# Nanobody mutations against a bacteriocin immunity protein

The target is a bacteriocin immunity protein from Ligilactobacillus equi, or possibly one domain of it.

Target sequence: MKHEERLAELNNKLGAFYEALDNETAQALVREAYYQINQGSPQANYHAIPQAMQELKRGLGTLSMRRANYLTGQSALLWRELEPYTRQSFLQNIGLARGYFG

Starting nanobody (VHH), numbered sequentially along the chain: QVQLQESGGGLVQAGGSLRLSCAASGSISKISNMGWYRQAPGKQRELVAHSFSGGMTVYADSVKGRFTISRDNAKNTVYLQMNSLKPEDTAVYYCNANIKTSSGRYYDYWGQGTQVTVSS

Backbone model:
Amino acid sequence: MKHEERLAELNNKLGAFYEALDNETAQALVREAYYQINQGSPQANYHAIPQAMQELKRGLGTLSMRRANYLTGQSALLWRELEPYTRQSFLQNIGLARGYFG
Amino acid sequence: QVQLQESGGGLVQAGGSLRLSCAASGSISKISNMGWYRQAPGKQRELVAHSFSGGMTVYADSVKGRFTISRDNAKNTVYLQMNSLKPEDTAVYYCNANIKTSSGRYYDYWGQGTQVTVSS
Repeated sequence: MKHEERLAELNNKLGAFYEALDNETAQALVREAYYQINQGSPQANYHAIPQAMQELKRGLGTLSMRRANYLTGQSALLWRELEPYTRQSFLQNIGLARGYFG
Repeated sequence: QVQLQESGGGLVQAGGSLRLSCAASGSISKISNMGWYRQAPGKQRELVAHSFSGGMTVYADSVKGRFTISRDNAKNTVYLQMNSLKPEDTAVYYCNANIKTSSGRYYDYWGQGTQVTVSS
């Protein structure tokens, strides 16, 4: 699977999640993850995905500790689609991160 | 089968403005995002601004408040309004879009680049 196709899928899910949120802090976290993932050329950007998605997850977790219920029905479903991208094993399986096996 | 055509670059004095345009044409099924990167001589290419189909916009910190990206989905065109230009904005500006073609696959497309030169 080409990185371009998988990156476009991730970017589309980030955009949909952003639109479904009505919390500005959560939206800013999504925008920052998109920025980190797309700073350079698409070929160079894939190495930024694991850290950017972990930072997104951490920031949303911090927001949950301060404010309940920022995820609603639609945004909760979309987060469920994004959460696998926070896991290294998932990213490796779909070709957006390198495995350590030789 | 997809082409990105840029326009609007040129020479401008510091403090001035330019408007860049980029139109996508060809066998286009869906555009994921469109936007702009720039590269100055001897530097790495950097994201300037991207506009996403769902309304999300992203800007580099160095251009926030000065540049505005906008998108005309009916024309598959993205614009970059560049105000309060500084010599540091001097670079080749590249249009970029991630586009699903009639093949059903997404591909990353780049324009040829347009030179923006900001004199002091």

All structures here are computed, and every gain, loss or preservation of binding is a prediction rather than a measurement.

## F52→K

Swap in F52→K and the binder ends up a far weaker predicted binder than the starting design, our initial reference. In CDR2, F52 rests against target N11, G15 and Y34. With lysine, the model finds no reliable placement for the nanobody. A plausible reason is that this uncharged patch offers nothing to compensate a buried positive charge. F52 stays.

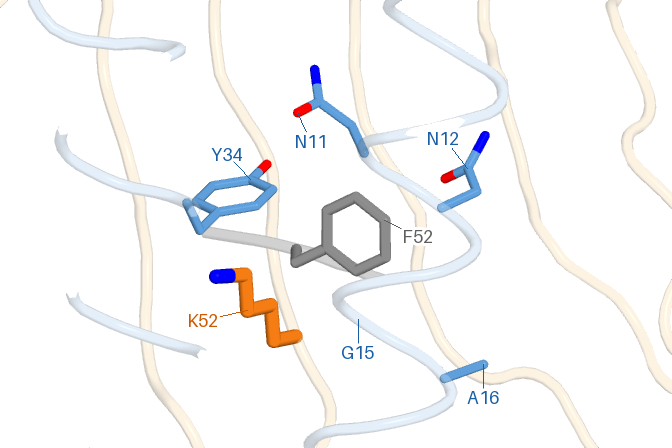
F52→K near target N11, G15 and Y34, with the old side chain in gray, the new one in orange and target residues in blue. These views use one predicted model apiece and draw its polar contacts as dashes; the text goes by what most predictions agree on, which may be fewer bonds.

## F52→L

Predicted consequence of F52→L: strengthened binding. Leucine keeps the contact with target Y34 and gives up those that phenylalanine makes with N11 and G15. The lost contacts do not explain a gain, but a smaller hydrophobic side chain may sit more comfortably against the target's helices. This candidate becomes the reference.

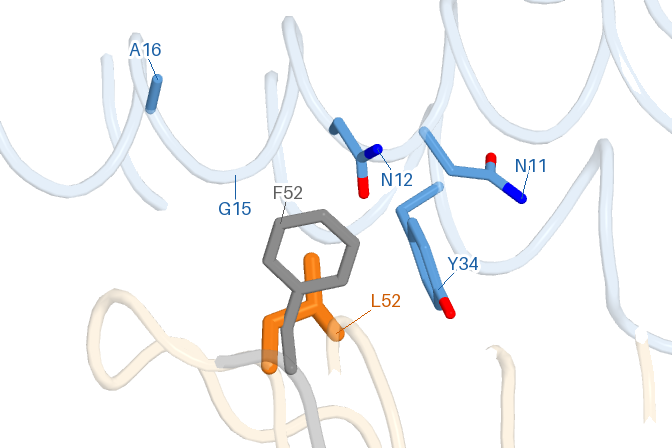
F52→L beside target N11, G15 and Y34.

## L52→Y

The model says L52→Y greatly weakens the interface with the target. Tyrosine leaves target Y34, lies against G15 and hydrogen-bonds to the backbone of N12. Elsewhere, the backbone of binder G54 bonds to target E19, and binder N98 meets target A8. These additions apparently cannot replace a nonpolar contact with Y34, which both leucine and phenylalanine provide. L52 is kept.

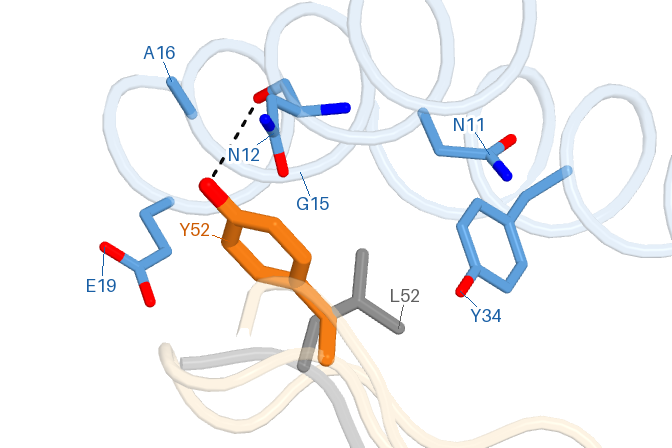
L52→Y among target N12, G15, E19 and Y34.

## S32→N

Carrying S32→N, the binder is expected to bind much like the reference. S32, in CDR1, hydrogen-bonds to target N12. The longer asparagine leans against N12 and bonds to the backbone of target A8 instead. This looks like an even exchange of polar interactions, and the mutation is not carried forward.

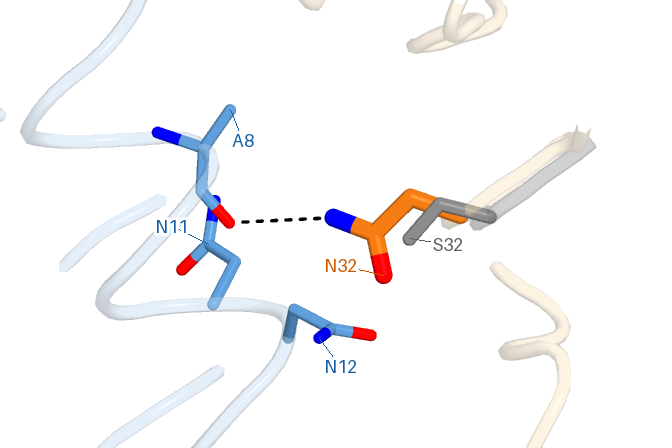
S32→N with target A8, N11 and N12.

## H50→W

Swap in H50→W and predicted binding ends up far weaker. H50, in CDR2, both presses against target Y34 and hydrogen-bonds to it. The tryptophan candidate yields no trustworthy complex, so its contacts cannot be read. The larger double ring probably cannot reproduce histidine's fit and bonding geometry. H50 stays.

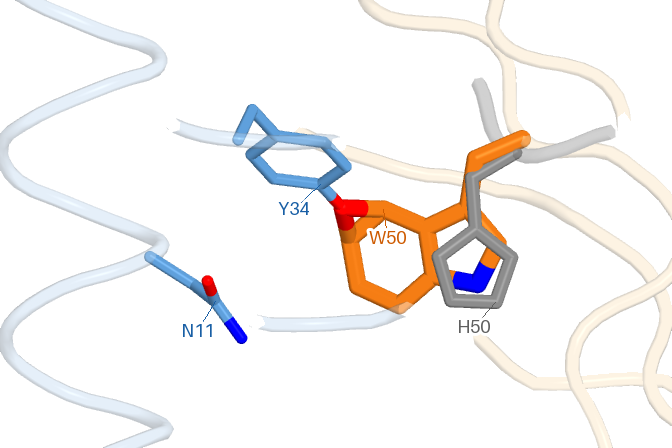
H50→W next to target N11 and Y34.

## T57→I

Computed consequence of T57→I: strengthened binding. This CDR2 position only grazes target R31, whether it holds threonine or isoleucine, so direct contacts do not account for the gain. Isoleucine might help settle the neighboring binder residues M56 and V58, which do lie on the target, but that is conjecture. The reference now carries F52→L/T57→I.

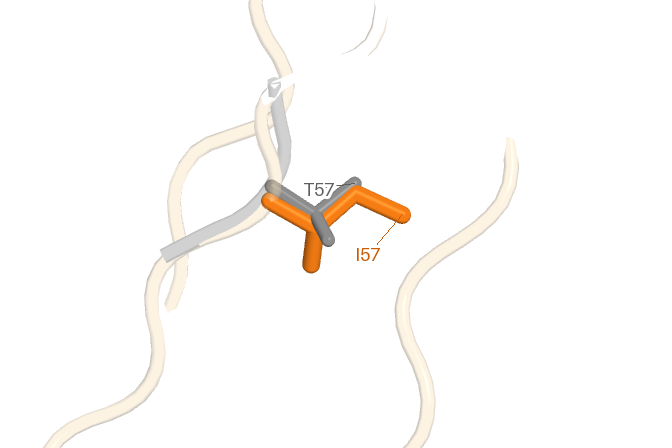
T57→I, with no target residue close enough to be drawn.

## S32→T

The model says S32→T leaves the interface with the target about as strong as before. Threonine keeps serine's hydroxyl and its hydrogen bond to target N12, and adds some close contact with the same residue. Together with the asparagine candidate, this suggests that several small polar side chains serve equally well here. The reference keeps S32.

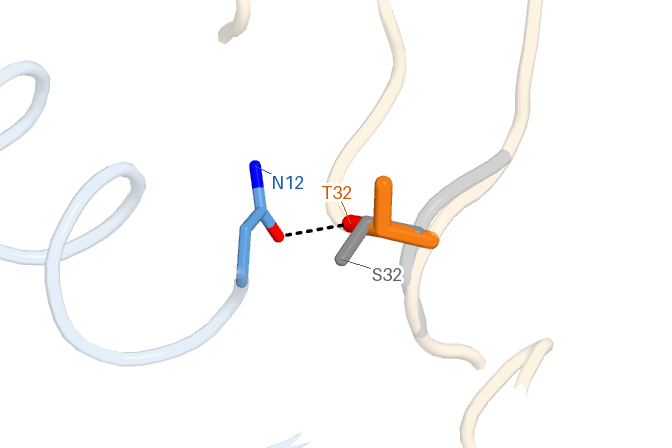
S32→T beside target N12.

## G54→R

Carrying G54→R, the binder is predicted to bind worse than the reference. G54, in CDR2, sits at the fringe of target E19. Arginine lies along E19 and forms a salt bridge with it, while another appears between binder R105 and target E5. The new contacts look favorable and do not explain the loss. The cost may lie in giving up glycine, which allows backbone shapes that other residues resist. G54 stays.

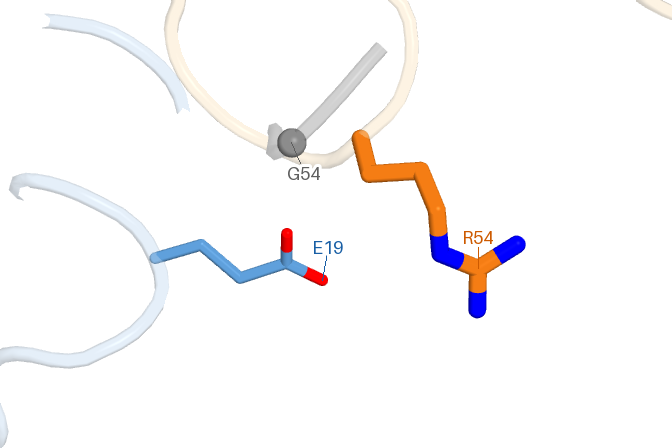
G54→R near target E19.

## Y107→S

Swap in Y107→S and the binder ends up with about the same predicted binding as the reference. Y107, in CDR3, only brushes target E4, and serine does likewise. The salt bridge from binder R105 to target E5 appears again, with no net benefit. The aromatic ring seems to contribute little in this design, and the reference is unchanged.

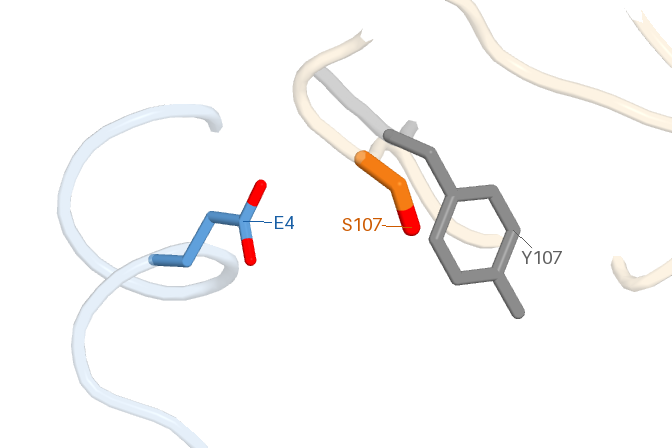
Y107→S near target E4.

## H50→K

Expected consequence of H50→K: weakened binding. Histidine's hydrogen bond and ring contact with target Y34 both disappear. The nanobody docks differently, leaving lysine just within reach of target N12. Since neither a flexible cation nor the bulkier tryptophan substitutes for it, histidine's compact polar ring probably helps set the binder's position. H50 is retained.

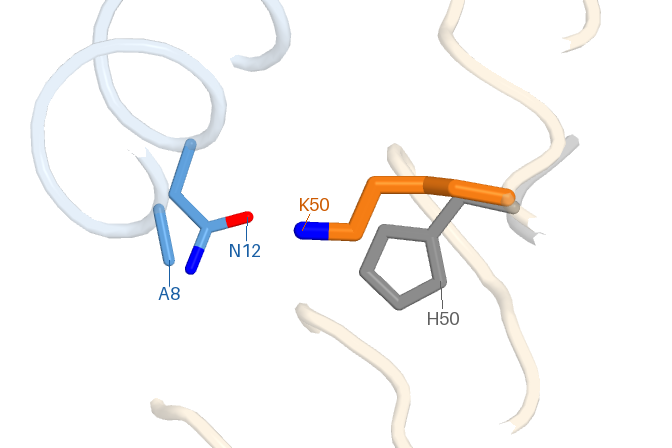
H50→K near target A8 and N12, with the old binder laid onto the new pose.

## Y106→R

The model says Y106→R weakens the interface with the target. In the current reference, this CDR3 tyrosine makes only glancing contact with target A8 and N12. Arginine settles against A8, but the whole binder shifts. A flexible, charged side chain may be a poorer cover for this stretch of helix than a flat ring, although the contacts alone do not establish that. Y106 stays.

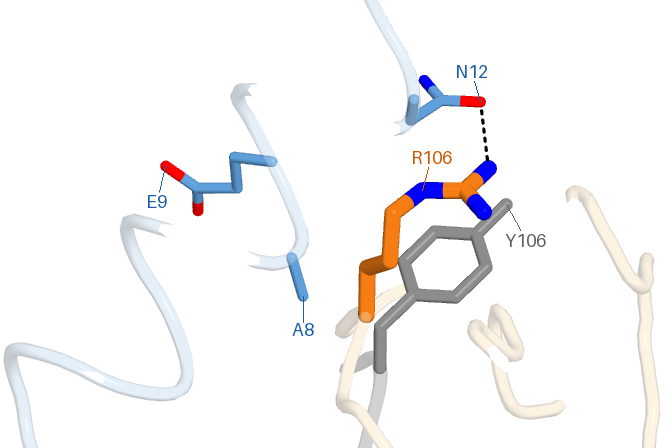
Y106→R facing target A8, E9 and N12.

## D108→S

Carrying D108→S, the binder is predicted to bind better than the reference. D108, in CDR3, puts a negative charge close to target E4, which is also negative. Serine removes that charge and makes no lasting target contact of its own. Around it, binder S32 closes against target N12, N98 meets target A8, and R105 forms its salt bridge with target E5.

Relief of charge repulsion is the likeliest explanation. The R105 bridge alone is less convincing, since it also appears in candidates that do not improve. The reference becomes F52→L/T57→I/D108→S.

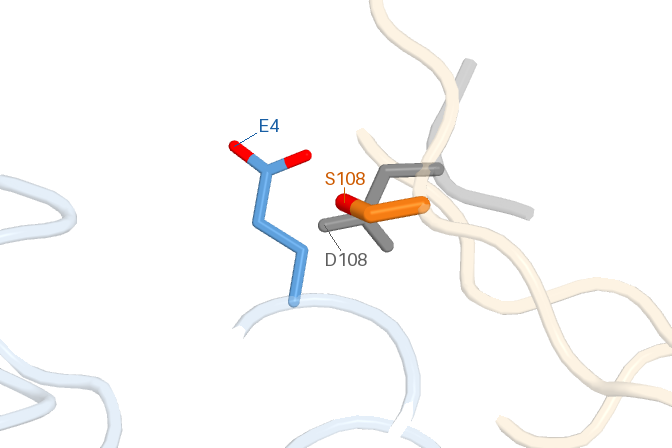
D108→S near target E4.

## M56→L

Swap in M56→L and the binder ends up weaker in the prediction. M56, in CDR2, nestles among target Y18, V30, R31 and Y34. Leucine keeps the other contacts but no longer reaches V30, and binder V58 loses touch with target Y35. Both side chains are hydrophobic, so shape probably decides: long, unbranched methionine can extend where leucine cannot. M56 is kept.

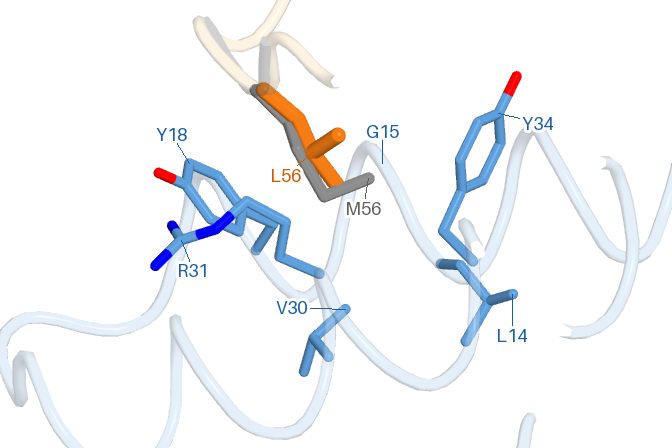
M56→L among target Y18, V30, R31 and Y34.

## G55→L

Predicted consequence of G55→L: greatly weakened binding. G55, in CDR2, only skims target Y18, whereas leucine lies against target E19. Binder S53 gains a hydrogen bond to E19 and L52 reaches target G15, but S32 loses its close fit against target N12. The new bulk may reshape the loop unfavorably, and it also puts a greasy side chain beside a charged one. G55 stays.

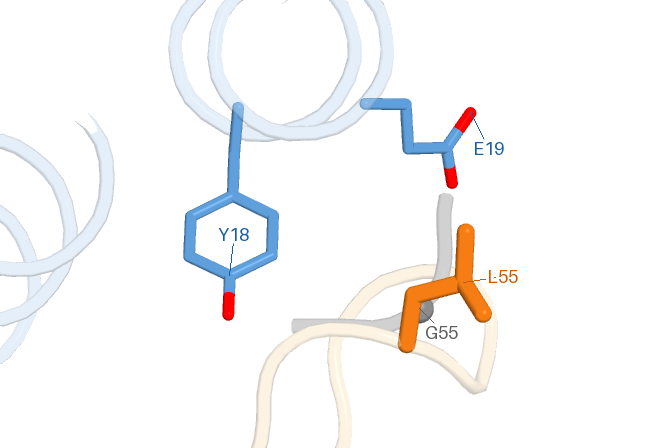
G55→L beside target Y18 and E19.

## G54→L

The model says G54→L severely weakens the interface with the target. In this reference, G54 lies lightly against target G15, Y18 and E19. Leucine makes firmer contact with E19 but offers nothing to its charge. With both arginine and leucine predicted to lose, the loop may need glycine's flexibility or its lack of bulk more than any contact with E19. The mutation is dropped.

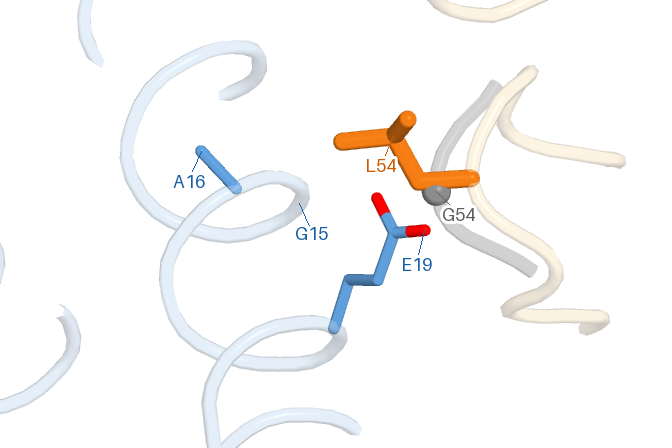
G54→L near target G15, A16 and E19.

## Y106→V

Carrying Y106→V, the binder is expected to bind worse than the reference. With D108→S in place, Y106 now lies against target A8 and N12 and hydrogen-bonds to N12. Valine retains only the contact with A8, and binder S32 also loosens from N12. The short side chain apparently covers too little of the helix. Y106 is retained.

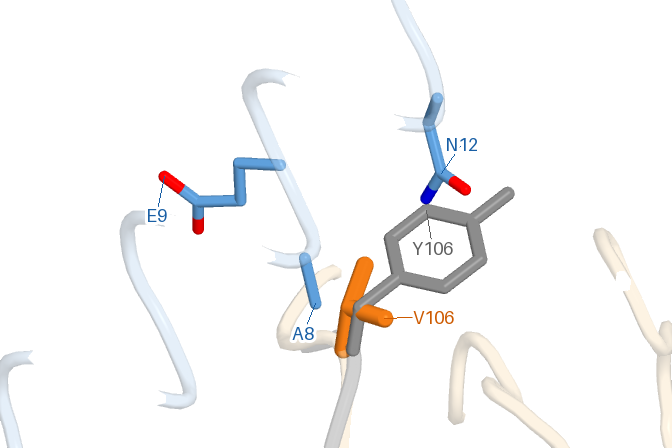
Y106→V opposite target A8, E9 and N12.

## Y106→F

Swap in Y106→F and predicted binding ends up about level with the reference. Phenylalanine lacks the hydroxyl that bonds to target N12, but its ring covers A8 and N12 and extends to E9. Binder K30 also picks up a hydrogen bond to N12, which may offset the lost one. Set beside arginine and valine, this suggests that the ring matters more than the hydroxyl. The reference keeps Y106.

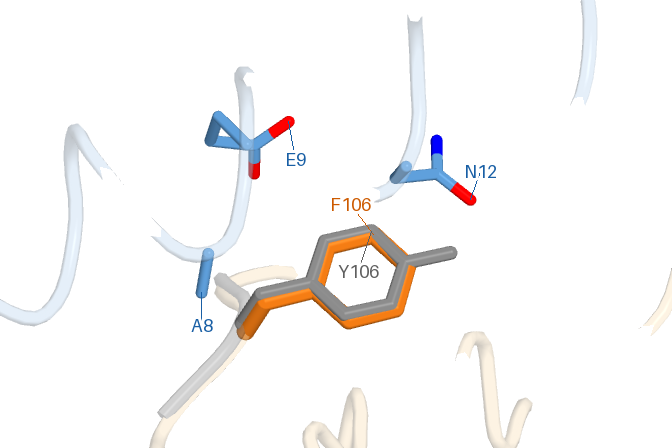
Y106→F against target A8, E9 and N12.

## G54→A

Computed consequence of G54→A: greatly weakened binding. Glycine's light contacts with target G15, Y18 and E19 give way to an alanine with no persistent target contact, and binder S32 loses its snug fit against target N12. Even a methyl group is costly, which supports the inference that this loop depends on glycine's backbone freedom or close approach. Arginine's milder penalty may reflect partial compensation by its salt bridge. G54 stays.

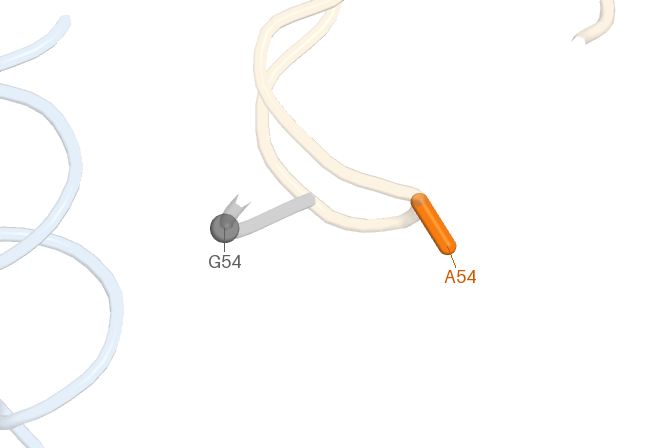
G54→A, with the old binder laid onto the new pose and no target residue close enough to be drawn.

## V58→I

The model says V58→I sharply weakens the interface with the target. V58, in CDR2, sits against target R31, Y34 and Y35, and isoleucine touches the same residues. The contacts therefore do not explain the loss. One possibility is that valine already fills the available space, leaving no room for an extra carbon. V58 is kept.

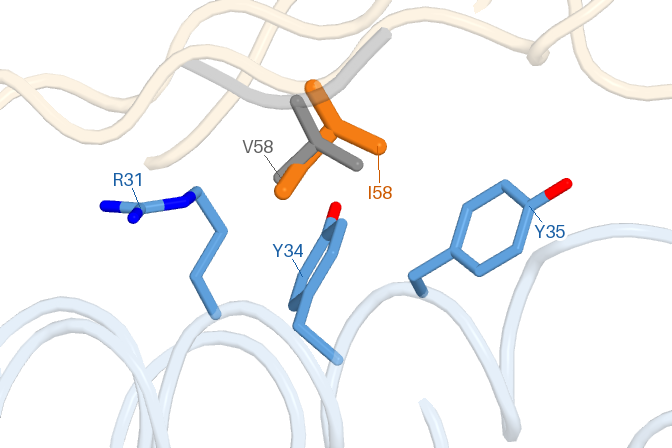
V58→I against target R31, Y34 and Y35.

## The resulting design

The best design overall carries F52→L/T57→I/D108→S. It is predicted to bind far better than the starting nanobody, and its interface is modelled with confidence.

Its sequence: QVQLQESGGGLVQAGGSLRLSCAASGSISKISNMGWYRQAPGKQRELVAHSLSGGMIVYADSVKGRFTISRDNAKNTVYLQMNSLKPEDTAVYYCNANIKTSSGRYYSYWGQGTQVTVSS

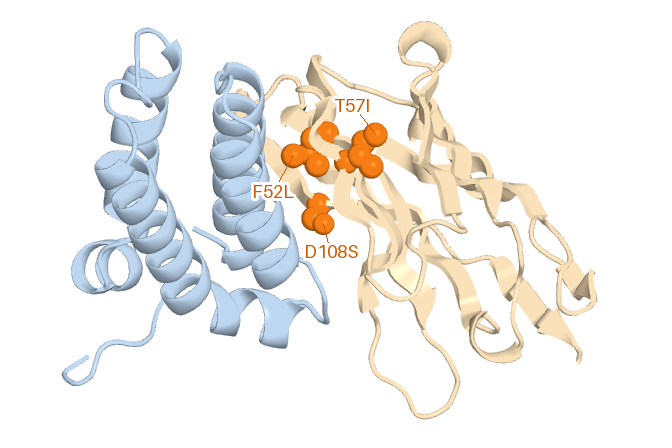
The whole final complex, with the target in pale blue, the binder in pale orange and the side chains that differ from the start as orange spheres.

## What this target wants from a binder

The predictions favor a close fit around target Y34 and its helical neighbors. Binder H50 supplies a compact ring and a hydrogen bond, L52 a modest hydrophobic side chain, M56 a long flexible one that reaches target V30, and V58 a small branched one against target R31, Y34 and Y35. Isoleucine is preferred over threonine at binder position 57, for reasons the contacts leave open.

Other binder contacts are present in both the starting and final designs, though no mutation tests them. N33 hydrogen-bonds to target Y34, and framework Y37 to the backbone of target N38. Framework L47 lies against target Y35, N38 and Q39, with a backbone-to-backbone hydrogen bond to Q39.

Along the target helix bearing A8 and N12, the predictions favor an aromatic ring at binder position 106, either tyrosine or phenylalanine, and accept serine, threonine or asparagine at 32. Near the acidic target residues E4 and E5, they favor neutral serine over aspartate at binder position 108, with R105 pairing with E5. Position 107 tolerates serine in the design where it is tried, although Y107 rests against target E5 in the final complex.

The predictions argue against replacing binder G54 or G55, adding bulk at 50 or 58, putting lysine at 50 or 52, or putting tyrosine at 52. They also disfavor leucine at 56 and the loss of the ring at 106. Extra contacts alone are a poor guide: every candidate that gains one with target E19 is predicted to bind worse, while the improvements come from a smaller hydrophobic side chain, a change at the edge of the interface and the removal of a like charge.